Mutations at the interface of a nanobody with a Bacteroidales demethylase

The target was a demethylase from Bacteroidales, or possibly one domain of it: MAKVYENKKGFKVIQATRGEMICALSEYGCVGICDSCGSSNCQDGFYIAVLNRWYCSDCFHKWYARAKRYASDEYVENKNFELYKAVLGIY

The starting binder was this nanobody, numbered sequentially along its chain: EVQLLESGGGEVQPGGSLRLSCAASGFTSSILLESWYRQAPGKQREWVSYIRSRGRTHYAESVKGRFTISRDNAKNTLYLQMSSLRAEDTAVYYCAKITYESRSLSGDLYAYWGQGTLVTVKP

Modelled complex:
């Protein structure tokens, strides 16, 4: 099941498989791809609330290594995070 | 303009029943998830139940077996049938709907909330 991903930088992240994202957002067979690399072969990944994007694990870790948090992003990040928690069944 | 209007709240004795309604209007986007939440005085808002577009339902453990969420698409109305009510069920109950706009795999989600309806279960 999808779950909140705790991280040292404090980003709002949900660990969710490609299939879990597809099921939560479209019950009718949308092809899930990594929003970074476009691959449909990765099953494991992360929803990144500050970006409003799902990345496969490799792309997530590349992004995370360089990512910095900004106070101006907090409102949009928190809004996206709460919405995606709801549709992914995390209460 | 999108509107959600809850009704059906009131005072009941322990063990009693109420049916909450949430009448919806003005939605033009696909509704992905329809939910009930509640907020007791001095507490954070908590999730109670949801129903998905295909009809799958889920309940918080504290209400499982006592509450039933349902939907009447012809009347554009979401319901929460509450039975075996307890004092701890006292709260303002809110309906919420999340819409989905598919512009990418992750999609844009929008939440819409009603104003709430008060349920009071006497001690």
């Amino acid at each position: 099941m999808a779950k909140v991903y705790e991280n040292k930088k404090g980003f709002k992240v949900i660990q969710a498989t490609r299939g879990e994202m597809i099921c939560a957002l479209s019950e009718y067979g949308c092809v899930g791809i990594c929003d970074s690399c476009g691959s449909s072969n990765c099953q494991d990944g992360f929803y990144i609330a500050v970006l409003n994007r799902w990345y496969c694990s490799d792309c997530f870790h590349k992004w995370y290594a360089r990512a910095k948090r900004y106070a101006s992003d907090e409102y949009v990040e928190n809004k996206n995070f709460e919405l995606y928690k709801a549709v992914l069944g995390i209460y | 303009e999108v509107q959600l209007l809850e009704s059906g709240g009131g005072e009941v004795q322990p063990g009693g029943s109420l049916r909450l309604s949430c009448a919806a209007s003005g939605f033009t986007s696909s509704i992905l998830l329809e939910s009930w939440y509640r907020q007791a005085p001095g507490k954070q808002r908590e999730w109670v139940s949801y129903i998905r577009s295909r009809g799958r339902t889920h309940y918080a453990e504290s209400v499982k077996g006592r509450f039933t969420i349902s939907r009447d698409n012809a009347k554009n109305t979401l319901y929460l049938q509450m039975s075996s009510l307890r004092a701890e069920d006292t709260a303002v109950y809110y309906c919420a709907k999340i819409t989905y706009e598919s512009r990418s795999l992750s999609g844009d989600l929008y939440a819409y909330w009603g104003q709430g309806t008060l349920v009071t279960v006497k001690p």

However plausible they look, the structures and binding effects described here were computed, not measured.

The first mutant combined S106D and G107S in CDR3, and it would seem that they left predicted affinity lower. Binder S106 had hydrogen-bonded to target D35, Y84 and the backbone of W54, while the backbone of binder G107 bonded to target N52 and Y84. The mutant could not be placed reliably. An aspartate beside target D35 may have been repelled, although the two mutations were not separated. The starting design remained the running best.

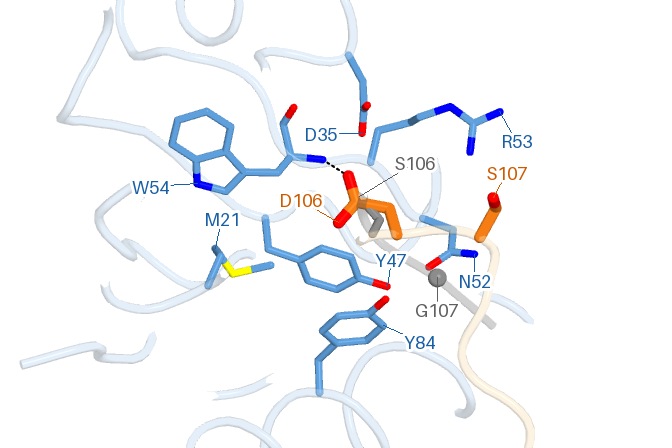
S106D and G107S near target D35, N52, W54 and Y84, with old side chains in gray, new ones in orange and target residues in blue. In every panel, a dashed line is a polar contact in that particular model; only those that persist from model to model count as bonds in the text.

The way I saw it, G107P was a non-event for predicted binding, and it was not kept. Proline retained the backbone bond to target Y84, lost the one to N52, and took over contact with target L25 from binder Y100. The gains and losses may have cancelled, which suggested that glycine was not essential here.

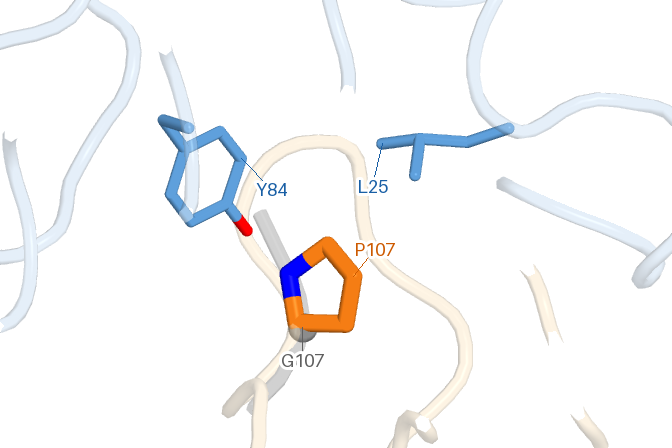
G107P beside target L25 and Y84.

L33F in CDR1 with S106E was flagged as probably far looser than the running best in the prediction. Binder L33 had rested against target A86 and V87, and no dependable arrangement emerged for the mutant. Phenylalanine may have been too bulky for that patch, or the new carboxylate may have been unwelcome near target D35.

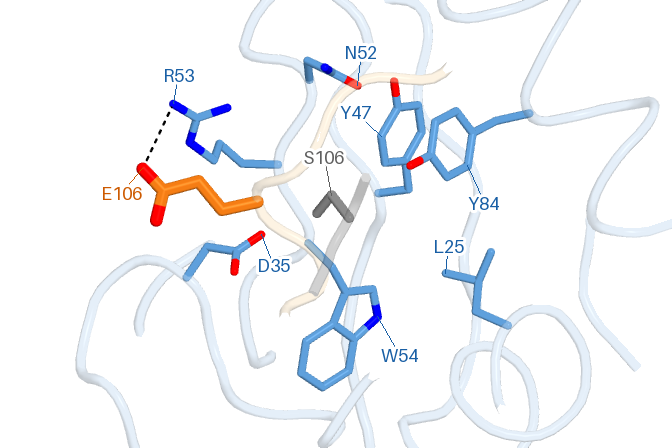
S106E among target D35, N52, R53 and W54.

L33F with the CDR2 mutation R54H amounted to a probable impairment of modelled binding. Binder R54 had lain against target E27, but the fate of this contact was unclear because the complex was uncertain. Both mutants containing L33F had now fared badly, casting suspicion on the larger ring without isolating its effect.

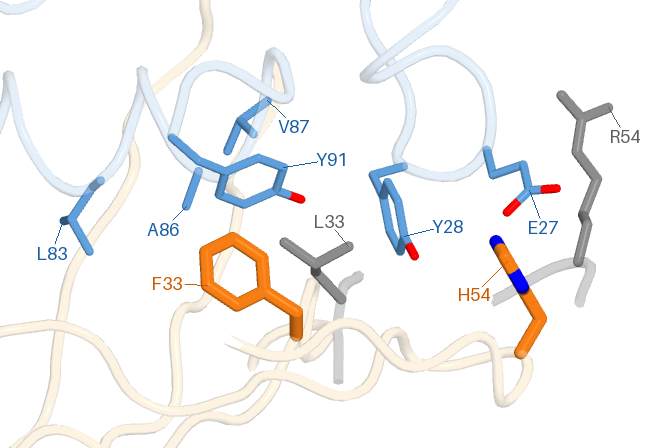
L33F and R54H with target E27, A86 and V87.

It would seem that R54N and R56S, both in CDR2, left predicted affinity higher, and this mutant became the running best. Binder N54 only grazed target E27, where arginine had packed, and position 56 had no lasting contact before or after. The contacts did not explain why removing two long, positively charged side chains helped.

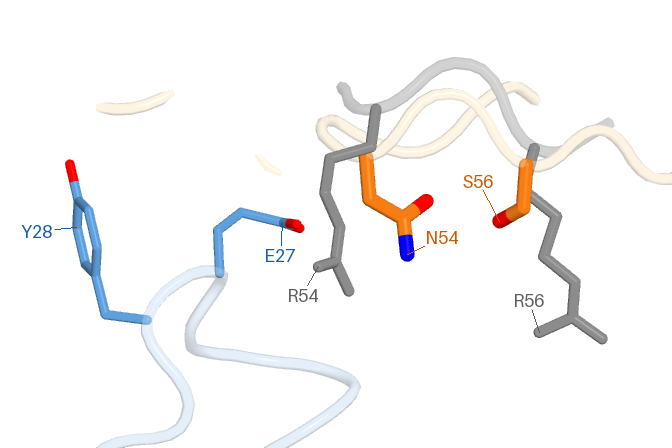
R54N and R56S near target E27 and Y28.

As I read it, Y100P with D108N in CDR3 was a large loss for predicted binding. Binder Y100 had covered target L25, and binder D108 had hydrogen-bonded to target N52. The mutant found no convincing position. Proline removed an aromatic surface and may have bent the loop, while asparagine removed a charge, so either could have been responsible.

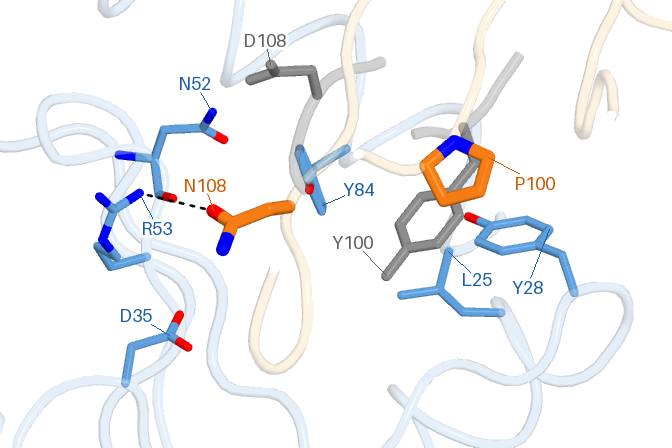
Y100P and D108N with target L25, N52 and Y84.

The prediction flagged L32R in CDR1 with L109R in CDR3 as probably much looser than the running best. Binder L32 had touched target L25, and binder L109 had nestled among target L83, Y84 and V87. No trustworthy complex resulted, plausibly because these nonpolar surfaces offered little to compensate a buried charge.

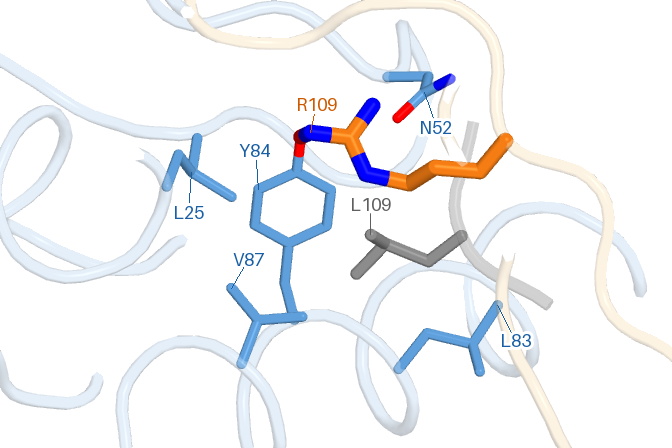
L109R facing target L83, Y84 and V87.

Y100F and S102G in CDR3 made a probable improvement in computed affinity, and both were carried forward. Binder F100 kept the contact with target L25 and added C30, while position 102 had no stable contact with either residue in place. Binder Y50 also gained target G89, and binder L105 exchanged target I33 for M21. A ring without its hydroxyl may have suited the nonpolar patch, though flexibility from glycine could also have contributed.

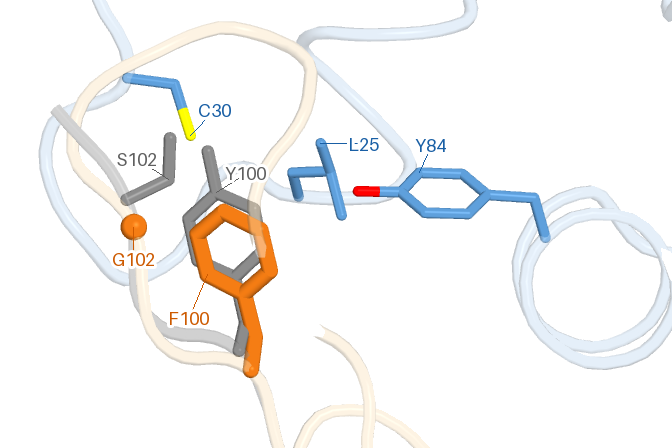
Y100F and S102G with target L25, C30 and Y84.

Y50T in CDR2 appeared to leave predicted affinity lower. The tyrosine had spread across target G89 and Y91, whereas threonine offered only a hydrogen bond to Y91, and binder L33 lost target A86. The new bond apparently could not replace broad aromatic packing.

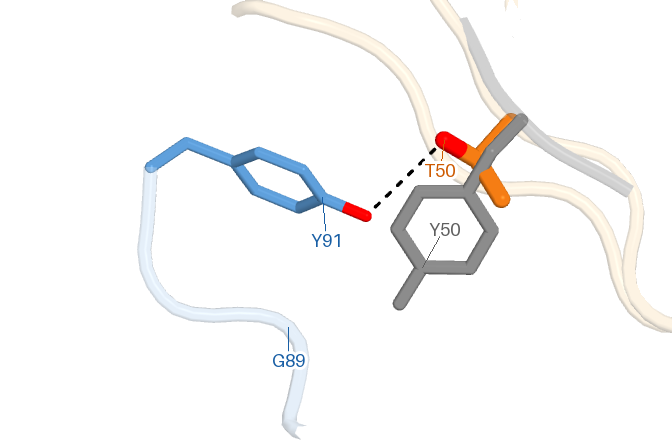
Y50T beside target G89 and Y91.

To my eye, I98G in CDR3 was a heavy loss for modelled binding. Isoleucine had packed against target L83 and V87, and without it the binder's placement became uncertain. Deleting the side chain probably left a hollow in the hydrophobic interface, and may also have loosened the base of the loop.

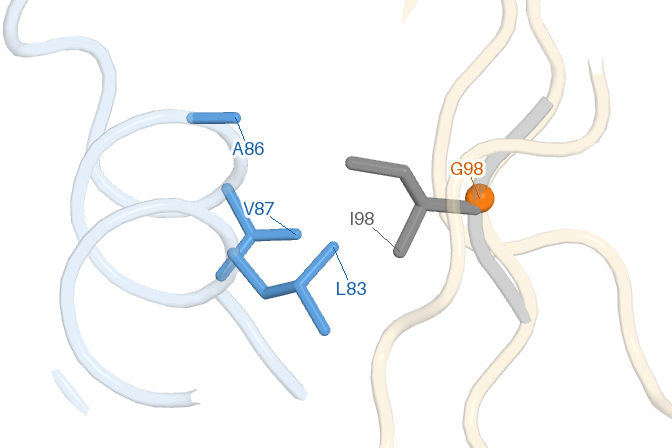
I98G laid onto the earlier design's pose, with target L83, A86 and V87.

R52Y in CDR2 was flagged as probably far weaker in predicted binding than the running best. Arginine had hydrogen-bonded to the backbone of target V87. Tyrosine bonded to the backbone of target A86 instead and leaned on V87, while binder I98 lost target V87 and binder Y50 lost target G89. The rigid ring seemed to make its contacts at the expense of its neighbours.

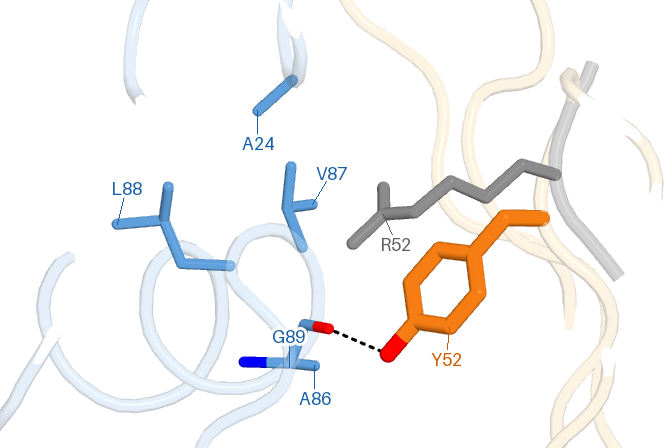
R52Y near target A86, V87 and G89.

R52L together with F100W was a probable severe impairment of computed binding. Leucine could not reproduce the side-chain hydrogen bond to the backbone of target V87, and tryptophan may have been too large for the space by target L25 and C30. With no reliable structure, neither explanation could be preferred.

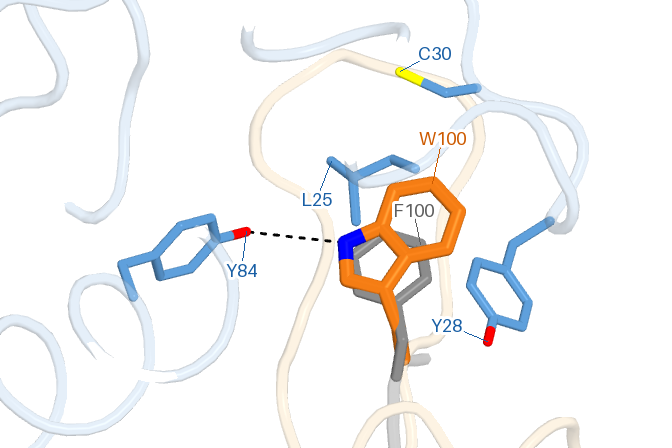
F100W with target L25, Y28, C30 and Y84.

It would seem that L109I left predicted affinity far lower. Isoleucine still met target L83 and Y84 but no longer reached V87. Binder D108 also lost its bond to target N52, and binder S106 its bond to the backbone of target W54. Branching closer to the backbone may have shifted CDR3, and new CDR1 contacts with target Y28 did not compensate.

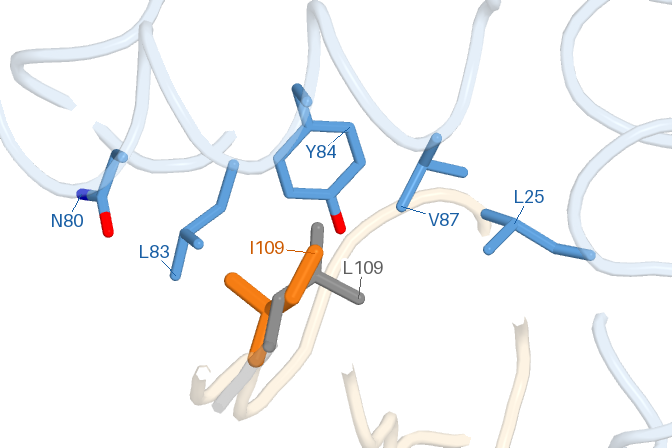
L109I facing target L83, Y84 and V87.

The way I saw it, L32I was a large gain for predicted binding, and it entered the running best. Isoleucine kept target L25 and added S26 and V87. Binder S53 and N54 formed hydrogen bonds to target S26 and Y28 respectively, and binder F100 reached target E27, although binder I98 lost target L83 and binder S106 lost its bond to target W54. The same exchange that had hurt at position 109 seemed here to seat the binder more snugly against a target loop.

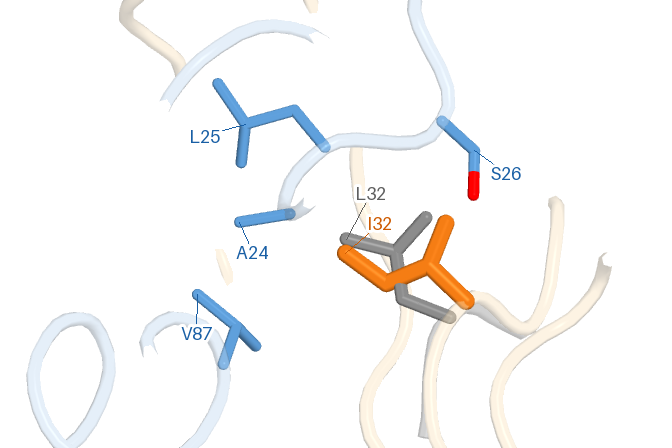
L32I among target A24, L25, S26 and V87.

S106L with G107Q was flagged in the prediction as probably much looser than the running best. Binder S106 had bonded to target D35 and the backbone of N52, next to the backbone bonds made by binder G107. The mutant had no well-defined binding mode. Leucine lacked the serine hydroxyl, and either larger residue may have crowded this polar site.

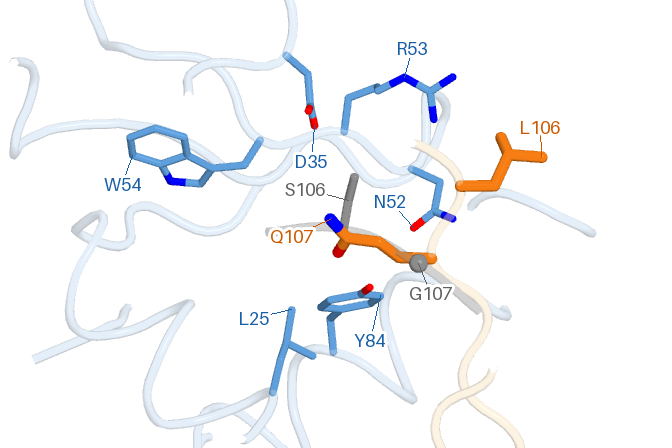
S106L and G107Q laid onto the earlier design's pose, with target D35, N52 and Y84.

Y50T combined with R52K gave a probable large impairment of modelled affinity. Threonine gave up the packing on target G89 and merely brushed Y91, while lysine hardly reached target V87, to which arginine had bonded. Binder I32 also lost target L25. Y50T had already been unfavorable alone, so the share due to lysine was unclear, but retaining a positive charge did not preserve the bond.

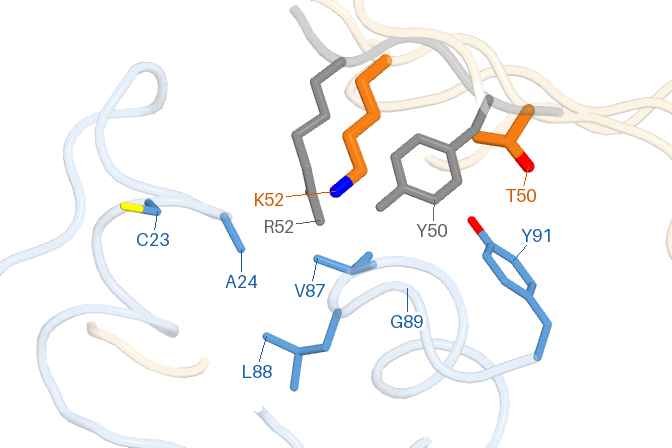
R52K and Y50T near target V87, G89 and Y91.

N54G and the CDR3 mutation S104T seemed to leave predicted affinity lower. Binder N54 had both bonded to and packed against target Y28, whereas glycine made a backbone bond to target E27. Position 104 stayed at the fringe of the interface, and binder F100 lost target E27. Removal of the asparagine side chain was a plausible cause, though it was not tested alone.

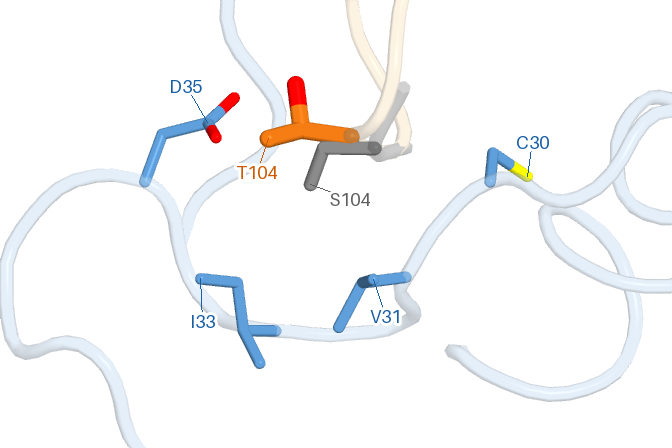
S104T beside target C30, V31 and D35.

In my reading, G102P with L109V was a major loss for computed binding. Proline gained contacts with target Y28 and G29, but valine, like isoleucine before it, held target L83 and Y84 while missing V87. Binder L33 lost that valine too. The pattern again suggested a need for leucine's reach at position 109, although proline may also have distorted the loop.

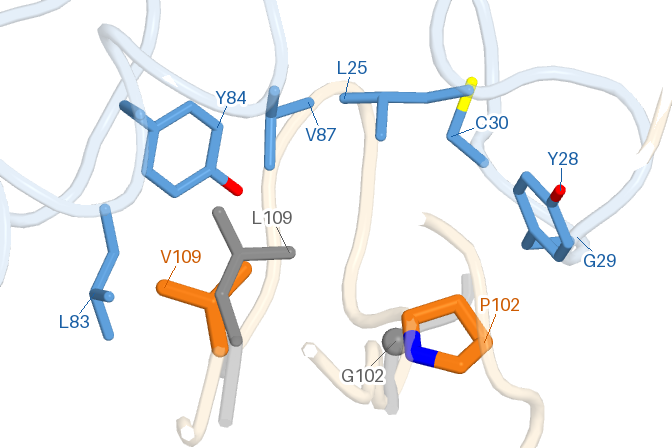
L109V and G102P with target Y28, G29, L83, Y84 and V87.

S104R with S106W was flagged as probably far weaker in predicted binding than the running best. Arginine only skimmed target G29. Tryptophan kept a bond to target D35 and touched a broad surface including M21, L25 and W54, but the serine's bond to target N52 disappeared. Binder I32, L33 and S53 lost target L25, V87 and S26 respectively, so the bulky ring may have levered the other loops out of position.

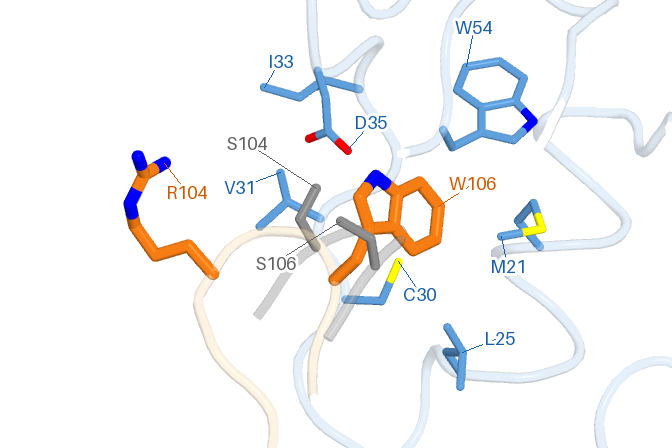
S106W and S104R among target M21, L25, C30, D35 and W54.

The best design overall carried R54N, R56S, Y100F, S102G and L32I, and was predicted to bind far better than the start, with a confidently modelled interface. Its sequence was: EVQLLESGGGEVQPGGSLRLSCAASGFTSSIILESWYRQAPGKQREWVSYIRSNGSTHYAESVKGRFTISRDNAKNTLYLQMSSLRAEDTAVYYCAKITFEGRSLSGDLYAYWGQGTLVTVKP

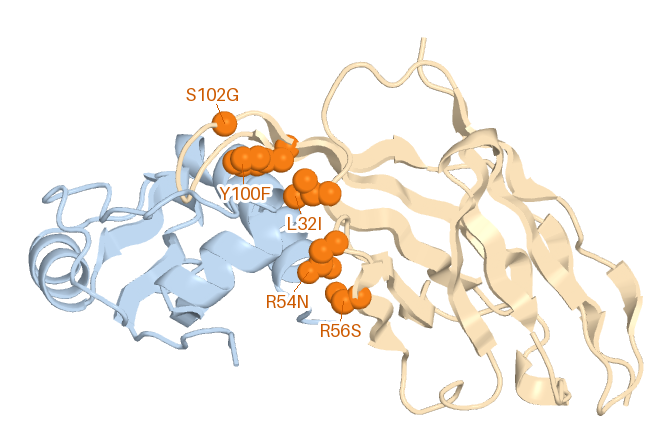
The whole final complex, with the target in pale blue, the binder in pale orange and side chains that differ from the start as orange spheres.

Taken together, the predictions favored closely fitted nonpolar side chains against target L25 and the helical patch of L83, Y84, A86 and V87. On the binder these were isoleucine at 32 and 98, leucine at 33 and 109, and phenylalanine at 100, the last adopted together with glycine at 102. Shape mattered, since leucine and isoleucine were not interchangeable at either 32 or 109. Binder L105 and W47 added packing but were never varied.

Around this core, the predictions favored tyrosine at binder position 50 against target G89 and Y91, arginine at 52 bonding to the backbone of target V87, asparagine at 54 beside target Y28, and a small serine at 106 bonding to target D35. They disfavored smaller side chains at 50 or 98, tyrosine at 52, and branching near the backbone at 109. On the evidence of paired mutations only, they also argued against acidic or bulky residues at 106, larger rings at 33 or 100, and charges facing the hydrophobic patch.